# Fitting a Nanobody to a DUF1292 Protein

The target was a DUF1292 domain-containing protein from Anaerosolibacter, and its site combined a strand, the loop leading into it and a nearby helix.

Target sequence: MKINKIREIEYLEESVEVTLDVEFDKDFTNRWELADPYILAVYTKGDDNCLDYVELLEQGMIVHGYEMNEDEMQQVSDFLDQYHVKEKIENGYKS

Starting nanobody sequence: DVQLQASGGGSVQAGGSLRLSCVASQNPSTFKNSGWYRQVPGSQRERVALIMGSWTNYAGSVEGRFTISRDNAKNSIYLQMNNLKPEDSAVYYCRARLLGIYWGQGTQVTVSS

Backbone model:
């Protein structure tokens, strides 16, 4: 799994949704039948803006039966920290 | 249809330790996005700890004292609570997010000075 960039940050009523562009190898993509996968990271509003959960989506729908392994979750966590996503969310509120 | 059973609460002196457990009845993926919350009467339920694979997150008031963990073989999550303080007294709830949000029944933790 390779995370390329933040695709979008969307501010909702009680949450902030961060979508990440992601690439998987061909065997993984074929096994899970992925055409347009992305990672959804959801942050809570008003609870220190903490990360609440992360999911793999295919064309806007949760990929049932998939669970990120420890290496994949570590890549997501490292990416979110490296690009200061929590700070971006906080600054977005001030905009 | 997923049922969560929380246990391990009780009364303890300040500085003591407790370990909470939450077991799911059916689905081994139940705890992929999960955590512990707590509530004092008259207040809103507050986050204590979250776990997703290797990623963990703690409320500032419990960081360094509490540890969340997951055991997939036992279909359970745990909260190890060390150096307990009277302000940690609350009803503790486990939460799982799968296709929906599921809550355990809660387990009372009481810390005496």
């Amino acid at each position: 799994m390779k995370i390329n960039k933040i695709r979008e940050i969307e501010y909702l009523e009680e949450s902030v949704e961060v979508t990440l562009d992601v690439e998987f190898d061909k065997d993984f993509t074929n096994r899970w039948e992925l055409a347009d996968p992305y990672i959804l990271a959801v942050y809570t509003k008003g609870d220190d803006n903490c990360l609440d959960y992360v999911e793999l989506l295919e064309q806007g729908m949760i990929v049932h039966g998939y669970e990120m392994n420890e290496d994949e979750m570590q890549q997501v966590s490292d990416f979110l920290d490296q690009y200061h996503v929590k700070e971006k969310i906080e600054n977005g509120y001030k905009s | 249809d997923v049922q969560l059973q929380a246990s391990g609460g009780g009364s303890v002196q300040a500085g003591g330790s407790l370990r909470l457990s939450c077991v799911a009845s059916q689905n081994p993926s139940t705890f992929k996005n999960s955590g512990w919350y707590r509530q004092v009467p008259g207040s809103q339920r507050e986050r204590v700890a979250l776990i997703m694979g290797s990623w963990t997150n703690y409320a500032g008031s419990v960081e360094g004292r509490f540890t969340i963990s997951r055991d997939n073989a036992k279909n359970s999550i745990y909260l190890q609570m060390n150096n307990l303080k009277p302000e940690d007294s609350a009803v503790y709830y486990c939460r799982a997010r799968l296709l929906g949000i599921y809550w355990g029944q809660g387990t009372q933790v009481t810390v005496s000075s």

On the target, loop residues C50 and L51 led into a strand where acidic D52 and E55 flanked Y53 and V54. The helix presented E70, M73 and S77. The binder's CDR1 and CDR3 met the strand, while CDR2 reached across to the helix.

Every structure and binding outcome here was computed rather than measured. Numbering runs sequentially along each chain, not by an antibody scheme. Each candidate was made from, and compared with, the best design so far, called the template.

## The CDR loops and the acidic residues

N33D in the binder's CDR1 sent predicted binding far below the template's. N33 had rested against target Y53 and hydrogen-bonded to target E55. The candidate could not be placed confidently, perhaps because aspartate was repelled by the acidic strand.

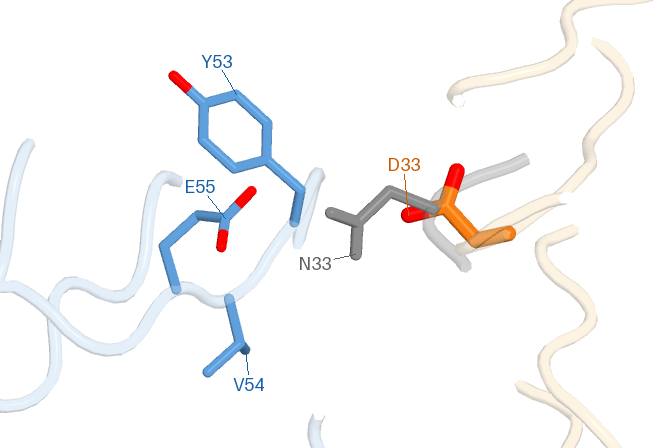
N33D beside target Y53, V54 and E55, with the old side chain gray, the new one orange and target residues blue. Only one of the repeated predictions is pictured each time, with dashes for its possible hydrogen bonds; the text counts only contacts that most of the models share.

Once S54R was introduced in CDR2, the nanobody became a much weaker binder in the prediction. S54 had lain against target E70. Arginine offered a complementary charge, yet no reliable pose emerged, suggesting that its bulk was unwelcome.

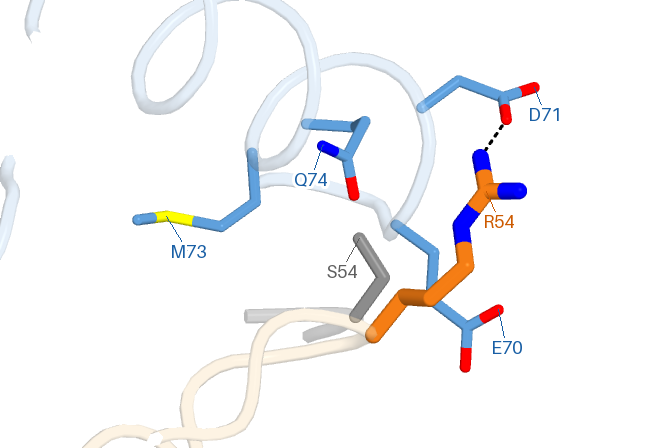
S54R near target E70, D71, M73 and Q74.

Following R97L in CDR3, the binder was expected to bind far less tightly. R97 had formed a salt bridge with target D52 and leaned on target Y53. The pose became uncertain, plausibly because leucine gave that aspartate no polar partner.

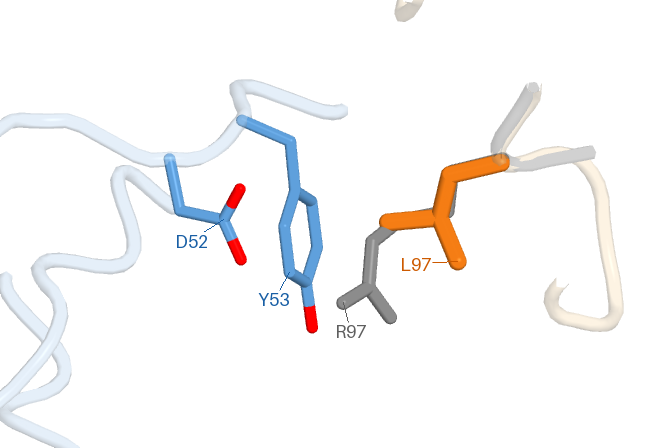
R97L, laid onto the template's pose, beside target D52 and Y53.

According to the prediction, the candidate combining N33S, N57R and R97N bound better than the template. In a shifted pose, binder S33 hydrogen-bonded to the side chain and backbone of target D52, where N33 had engaged Y53 and E55. Binder N97 replaced the salt bridge to D52 with a hydrogen bond and stayed against Y53. In CDR2, N57 had only grazed target C50, whereas R57 hydrogen-bonded to target S77 and paired with target D81.

Elsewhere, binder K32 traded contact with target E67 for Y53, binder R47 and W55 gained hydrogen bonds, and binder L50 and S54 loosened their packing. No single swap could take the credit, and all three entered the template.

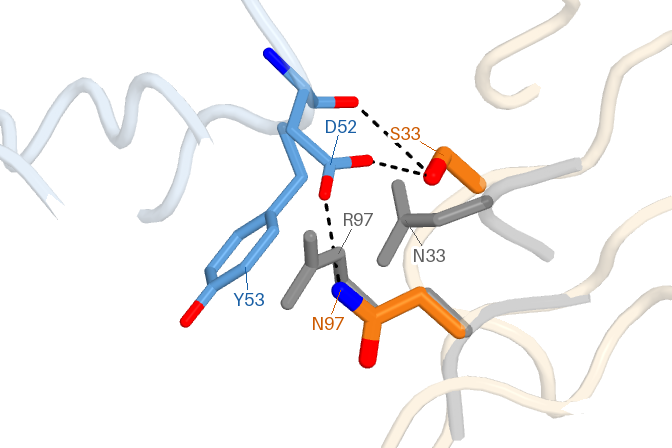
R97N and N33S beside target D52 and Y53, with the old binder laid onto the new pose.

## CDR2 between strand and helix

The predicted interface for M52Q was better than the template's, and the swap was carried forward. Binder M52 had packed against target Y53, V54 and M73. Glutamine, similar in length, stayed against Y53 and M73 while hydrogen-bonding to the V54 backbone. Binder R57 also left target S77 and D81 for the backbone of L51 and D52, while binder S33 lost its backbone bond. The gain probably came from CDR2 satisfying main-chain polar groups along the strand, a task well suited to an amide.

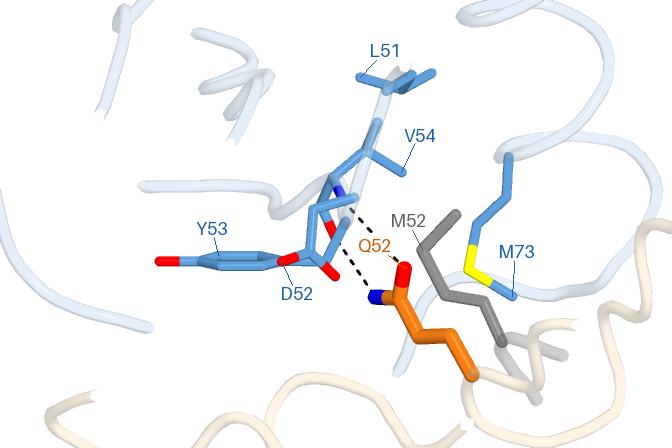
M52Q among target L51, D52, Y53, V54 and M73.

Together, L50Q, R57G and N97D brought predicted binding sharply down. Binder L50 had only brushed the target, but R57 had held its backbone and N97 had hydrogen-bonded to its D52. No dependable pose remained. Glycine removed a bonding side chain and aspartate set acid beside acid, so either could have contributed.

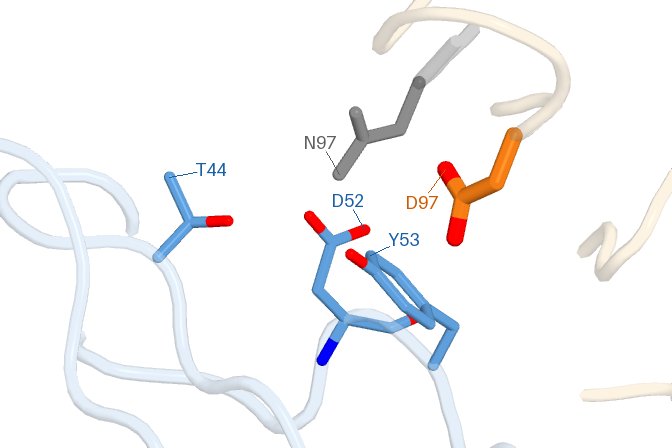
N97D near target T44, D52 and Y53.

With W55Y in place, the nanobody was modelled as a much weaker binder. W55 had spread across target V54, E70, M73, Q74 and S77, with a hydrogen bond to Q74. Tyrosine kept only the packing against M73 and Q74, and binder R57 lost its backbone bonds. The smaller ring apparently could not cover the helix as the indole had.

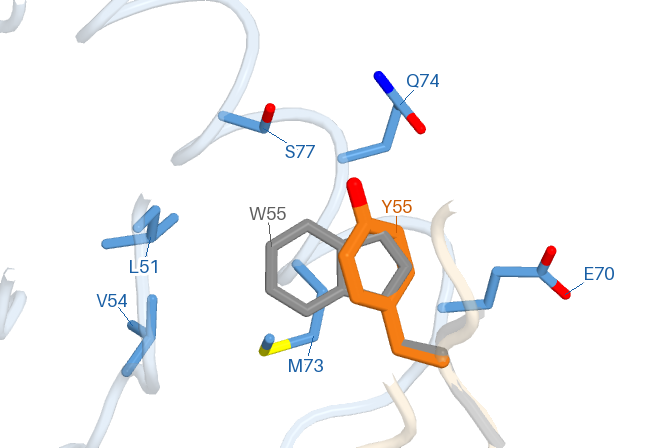
W55Y among target L51, V54, E70, M73, Q74 and S77.

After R57E, the binder was predicted to hold the target less tightly. Arginine had donated hydrogen bonds to the backbone of target L51 and D52, whereas glutamate merely skimmed target S77. Binder S33 regained its backbone bond, but binder W55 lost packing against target Q74. Glutamate's inability to donate to backbone carbonyls was a likely cause.

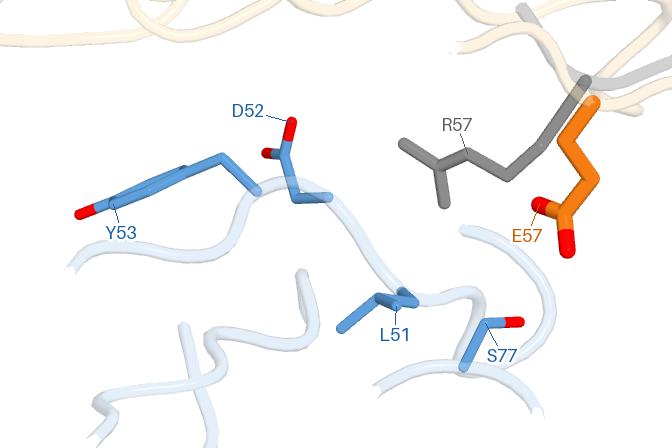
R57E near target L51, D52, Y53 and S77.

The prediction had the S54I candidate binding worse than the template. Serine had scarcely reached target E70, while isoleucine packed against it. That added contact did not explain the decline, although arginine had also fared poorly as a larger residue here.

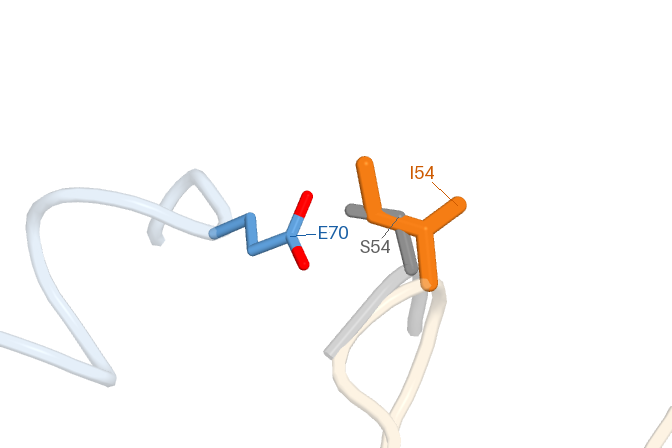
S54I beside target E70.

## The target strand and its surroundings

For S33L, the computed interface was far worse than the template's. Binder S33 had hydrogen-bonded to target D52, and the candidate found no convincing pose. Leucine was probably too bulky and nonpolar to sit beside that carboxylate.

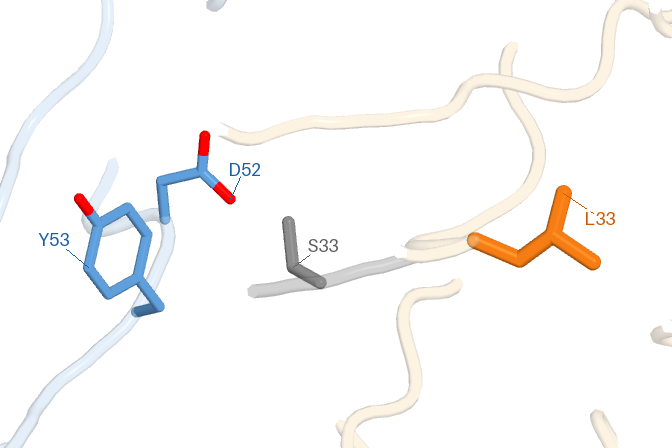
S33L, laid onto the template's pose, beside target D52 and Y53.

Q52R on the binder lowered predicted binding steeply. Glutamine had fitted against target Y53 and M73 while bonding to the V54 backbone. With arginine the complex could not be modelled confidently, perhaps because the longer, charged side chain did not suit this partly nonpolar space.

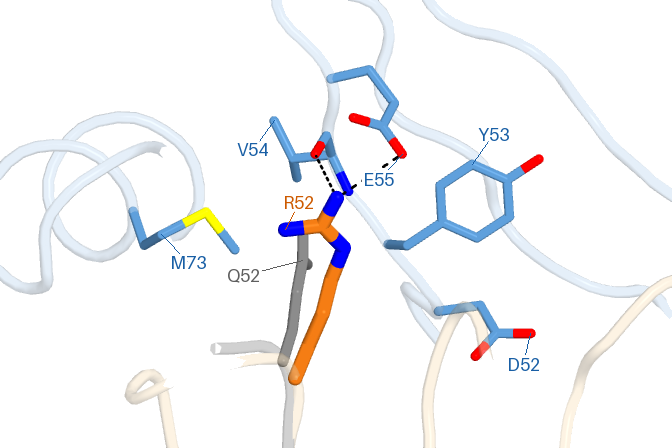
Q52R among target D52, Y53, V54, E55 and M73.

Once K32I, Q52M and R57Q were introduced, the nanobody became a far weaker predicted binder. K32 had lain against target Y53 and formed a salt bridge with target E55, while binder Q52 and R57 had bonded to the target backbone. No trustworthy pose was found. Isoleucine and methionine could not reproduce those polar links, though the individual costs were not separated.

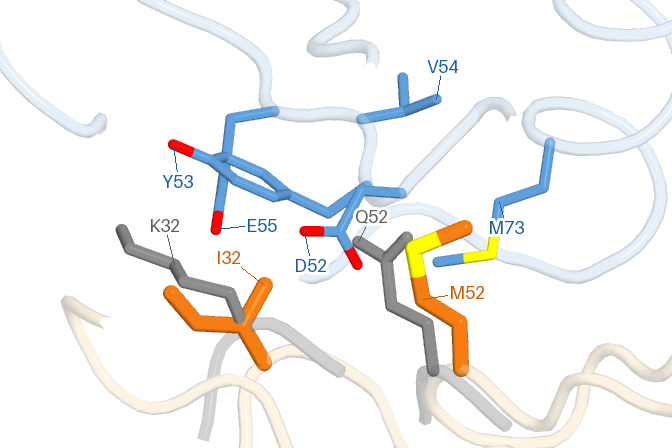
Q52M and K32I near target D52, Y53, V54, E55 and M73.

Following K32I, L50E and R95Y, the binder was expected to bind much less tightly. The swaps removed the charges pairing binder K32 with target E55 and binder R95 with target D52, and put an acid where binder L50 had lightly touched L51 and D52. The pose was unresolved, but poorer charge complementarity was a reasonable inference.

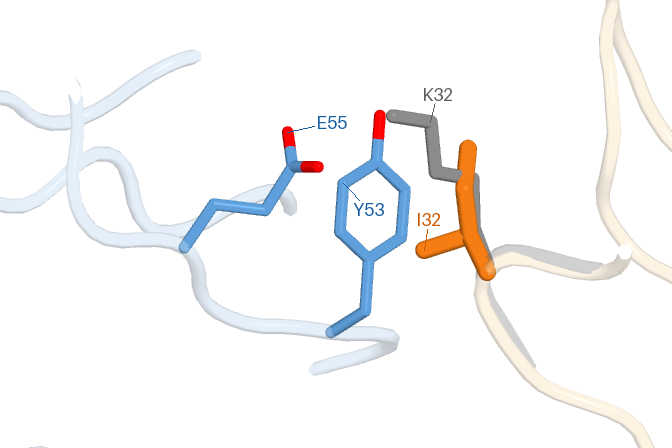
K32I, laid onto the template's pose, beside target Y53 and E55.

## CDR2 and CDR3 across the site

According to the prediction, the candidate with Q52L, S54Y and N97R bound far worse than the template. Binder L52 still packed against target Y53 and M73 but lacked the bond to V54, and binder Y54 hardly reached target E70. Binder R97 restored a salt bridge to target D52, while binder R57 left the target backbone for S77 and D81. The added salt bridges seemingly did not offset the changes in CDR2.

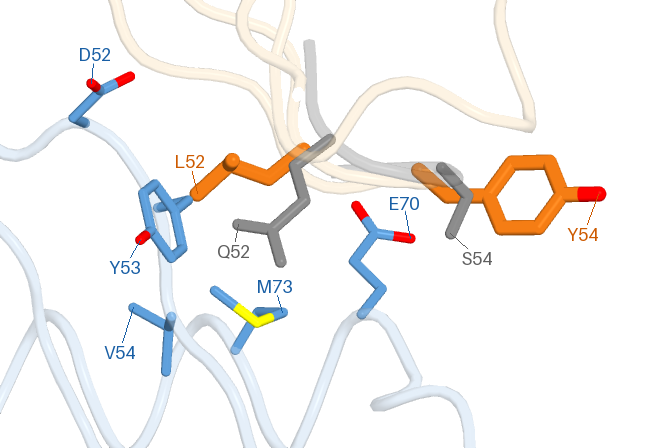
Q52L and S54Y near target D52, Y53, V54, E70 and M73.

The modelled interface for S33G, R95L and I101A was much poorer than the template's. Binder S33 and R95 had both engaged target D52, and binder I101 had rested on target T44. The candidate had no well-defined pose, possibly because the aspartate lost polar partners as CDR3 lost packing.

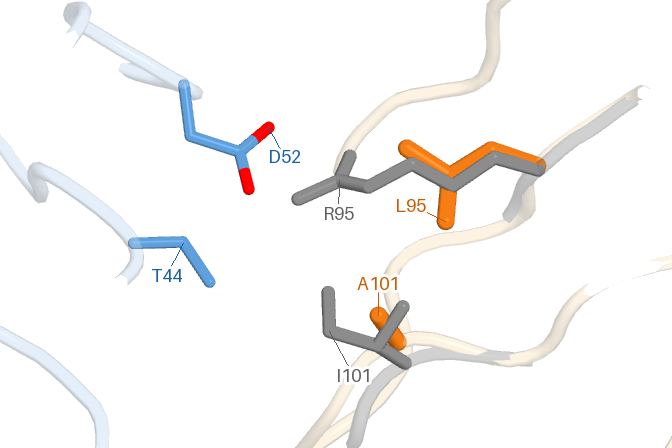
R95L and I101A, laid onto the template's pose, beside target T44 and D52.

Q52S, W55S and R57Y on the binder drove predicted binding far down. Binder S52 touched only target Y53, while binder S55 and Y57 each met only target M73. The hydrogen bonds from all three positions disappeared, along with tryptophan's broad coverage. New contacts from binder L50 to target D52 and binder S54 to the target M68 backbone apparently did not compensate.

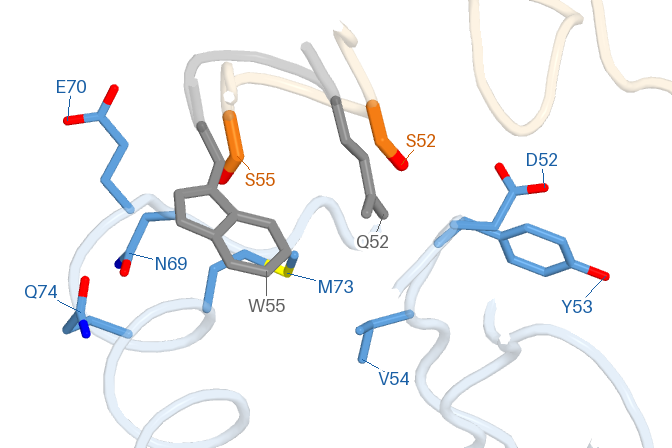
W55S and Q52S among target Y53, V54, E70, M73 and Q74.

## What this target wanted from a binder

The best design carried N33S, M52Q, N57R and R97N. It was predicted to bind far better than the starting nanobody, with moderate confidence in its interface.

Final sequence: DVQLQASGGGSVQAGGSLRLSCVASQNPSTFKSSGWYRQVPGSQRERVALIQGSWTRYAGSVEGRFTISRDNAKNSIYLQMNNLKPEDSAVYYCRANLLGIYWGQGTQVTVSS

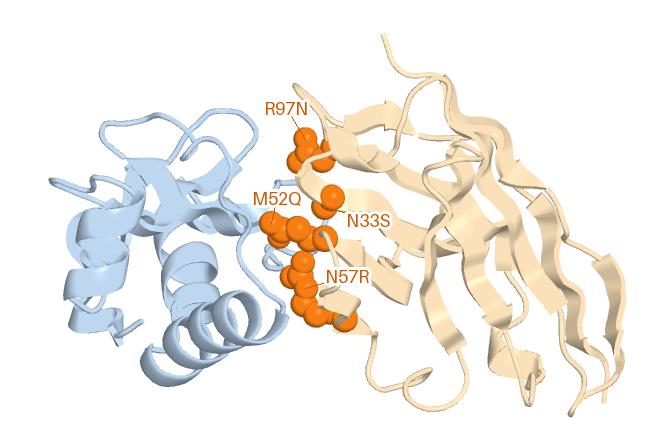
The whole final complex, with the target pale blue, the binder pale orange and side chains that differ from the start as orange spheres.

Along the acidic strand, the predictions favored polar and positive partners: binder S33, R95 and N97 around target D52, and binder K32 against target Y53 and E55. The evidence for K32 and R95 came only from contacts and combined swaps. In CDR2, they favored an amide at binder position 52 and a long hydrogen-bond donor at 57 to engage the target backbone, with a broad tryptophan at 55 over the helix and a small serine at 54.

The predictions argued against acids at binder positions 33 and 57, leucine at 33 or 97, bulk at 54 and a smaller ring at 55. Positive charge alone was not enough, since arginine at 52 or 54 greatly weakened predicted binding despite the acidic site.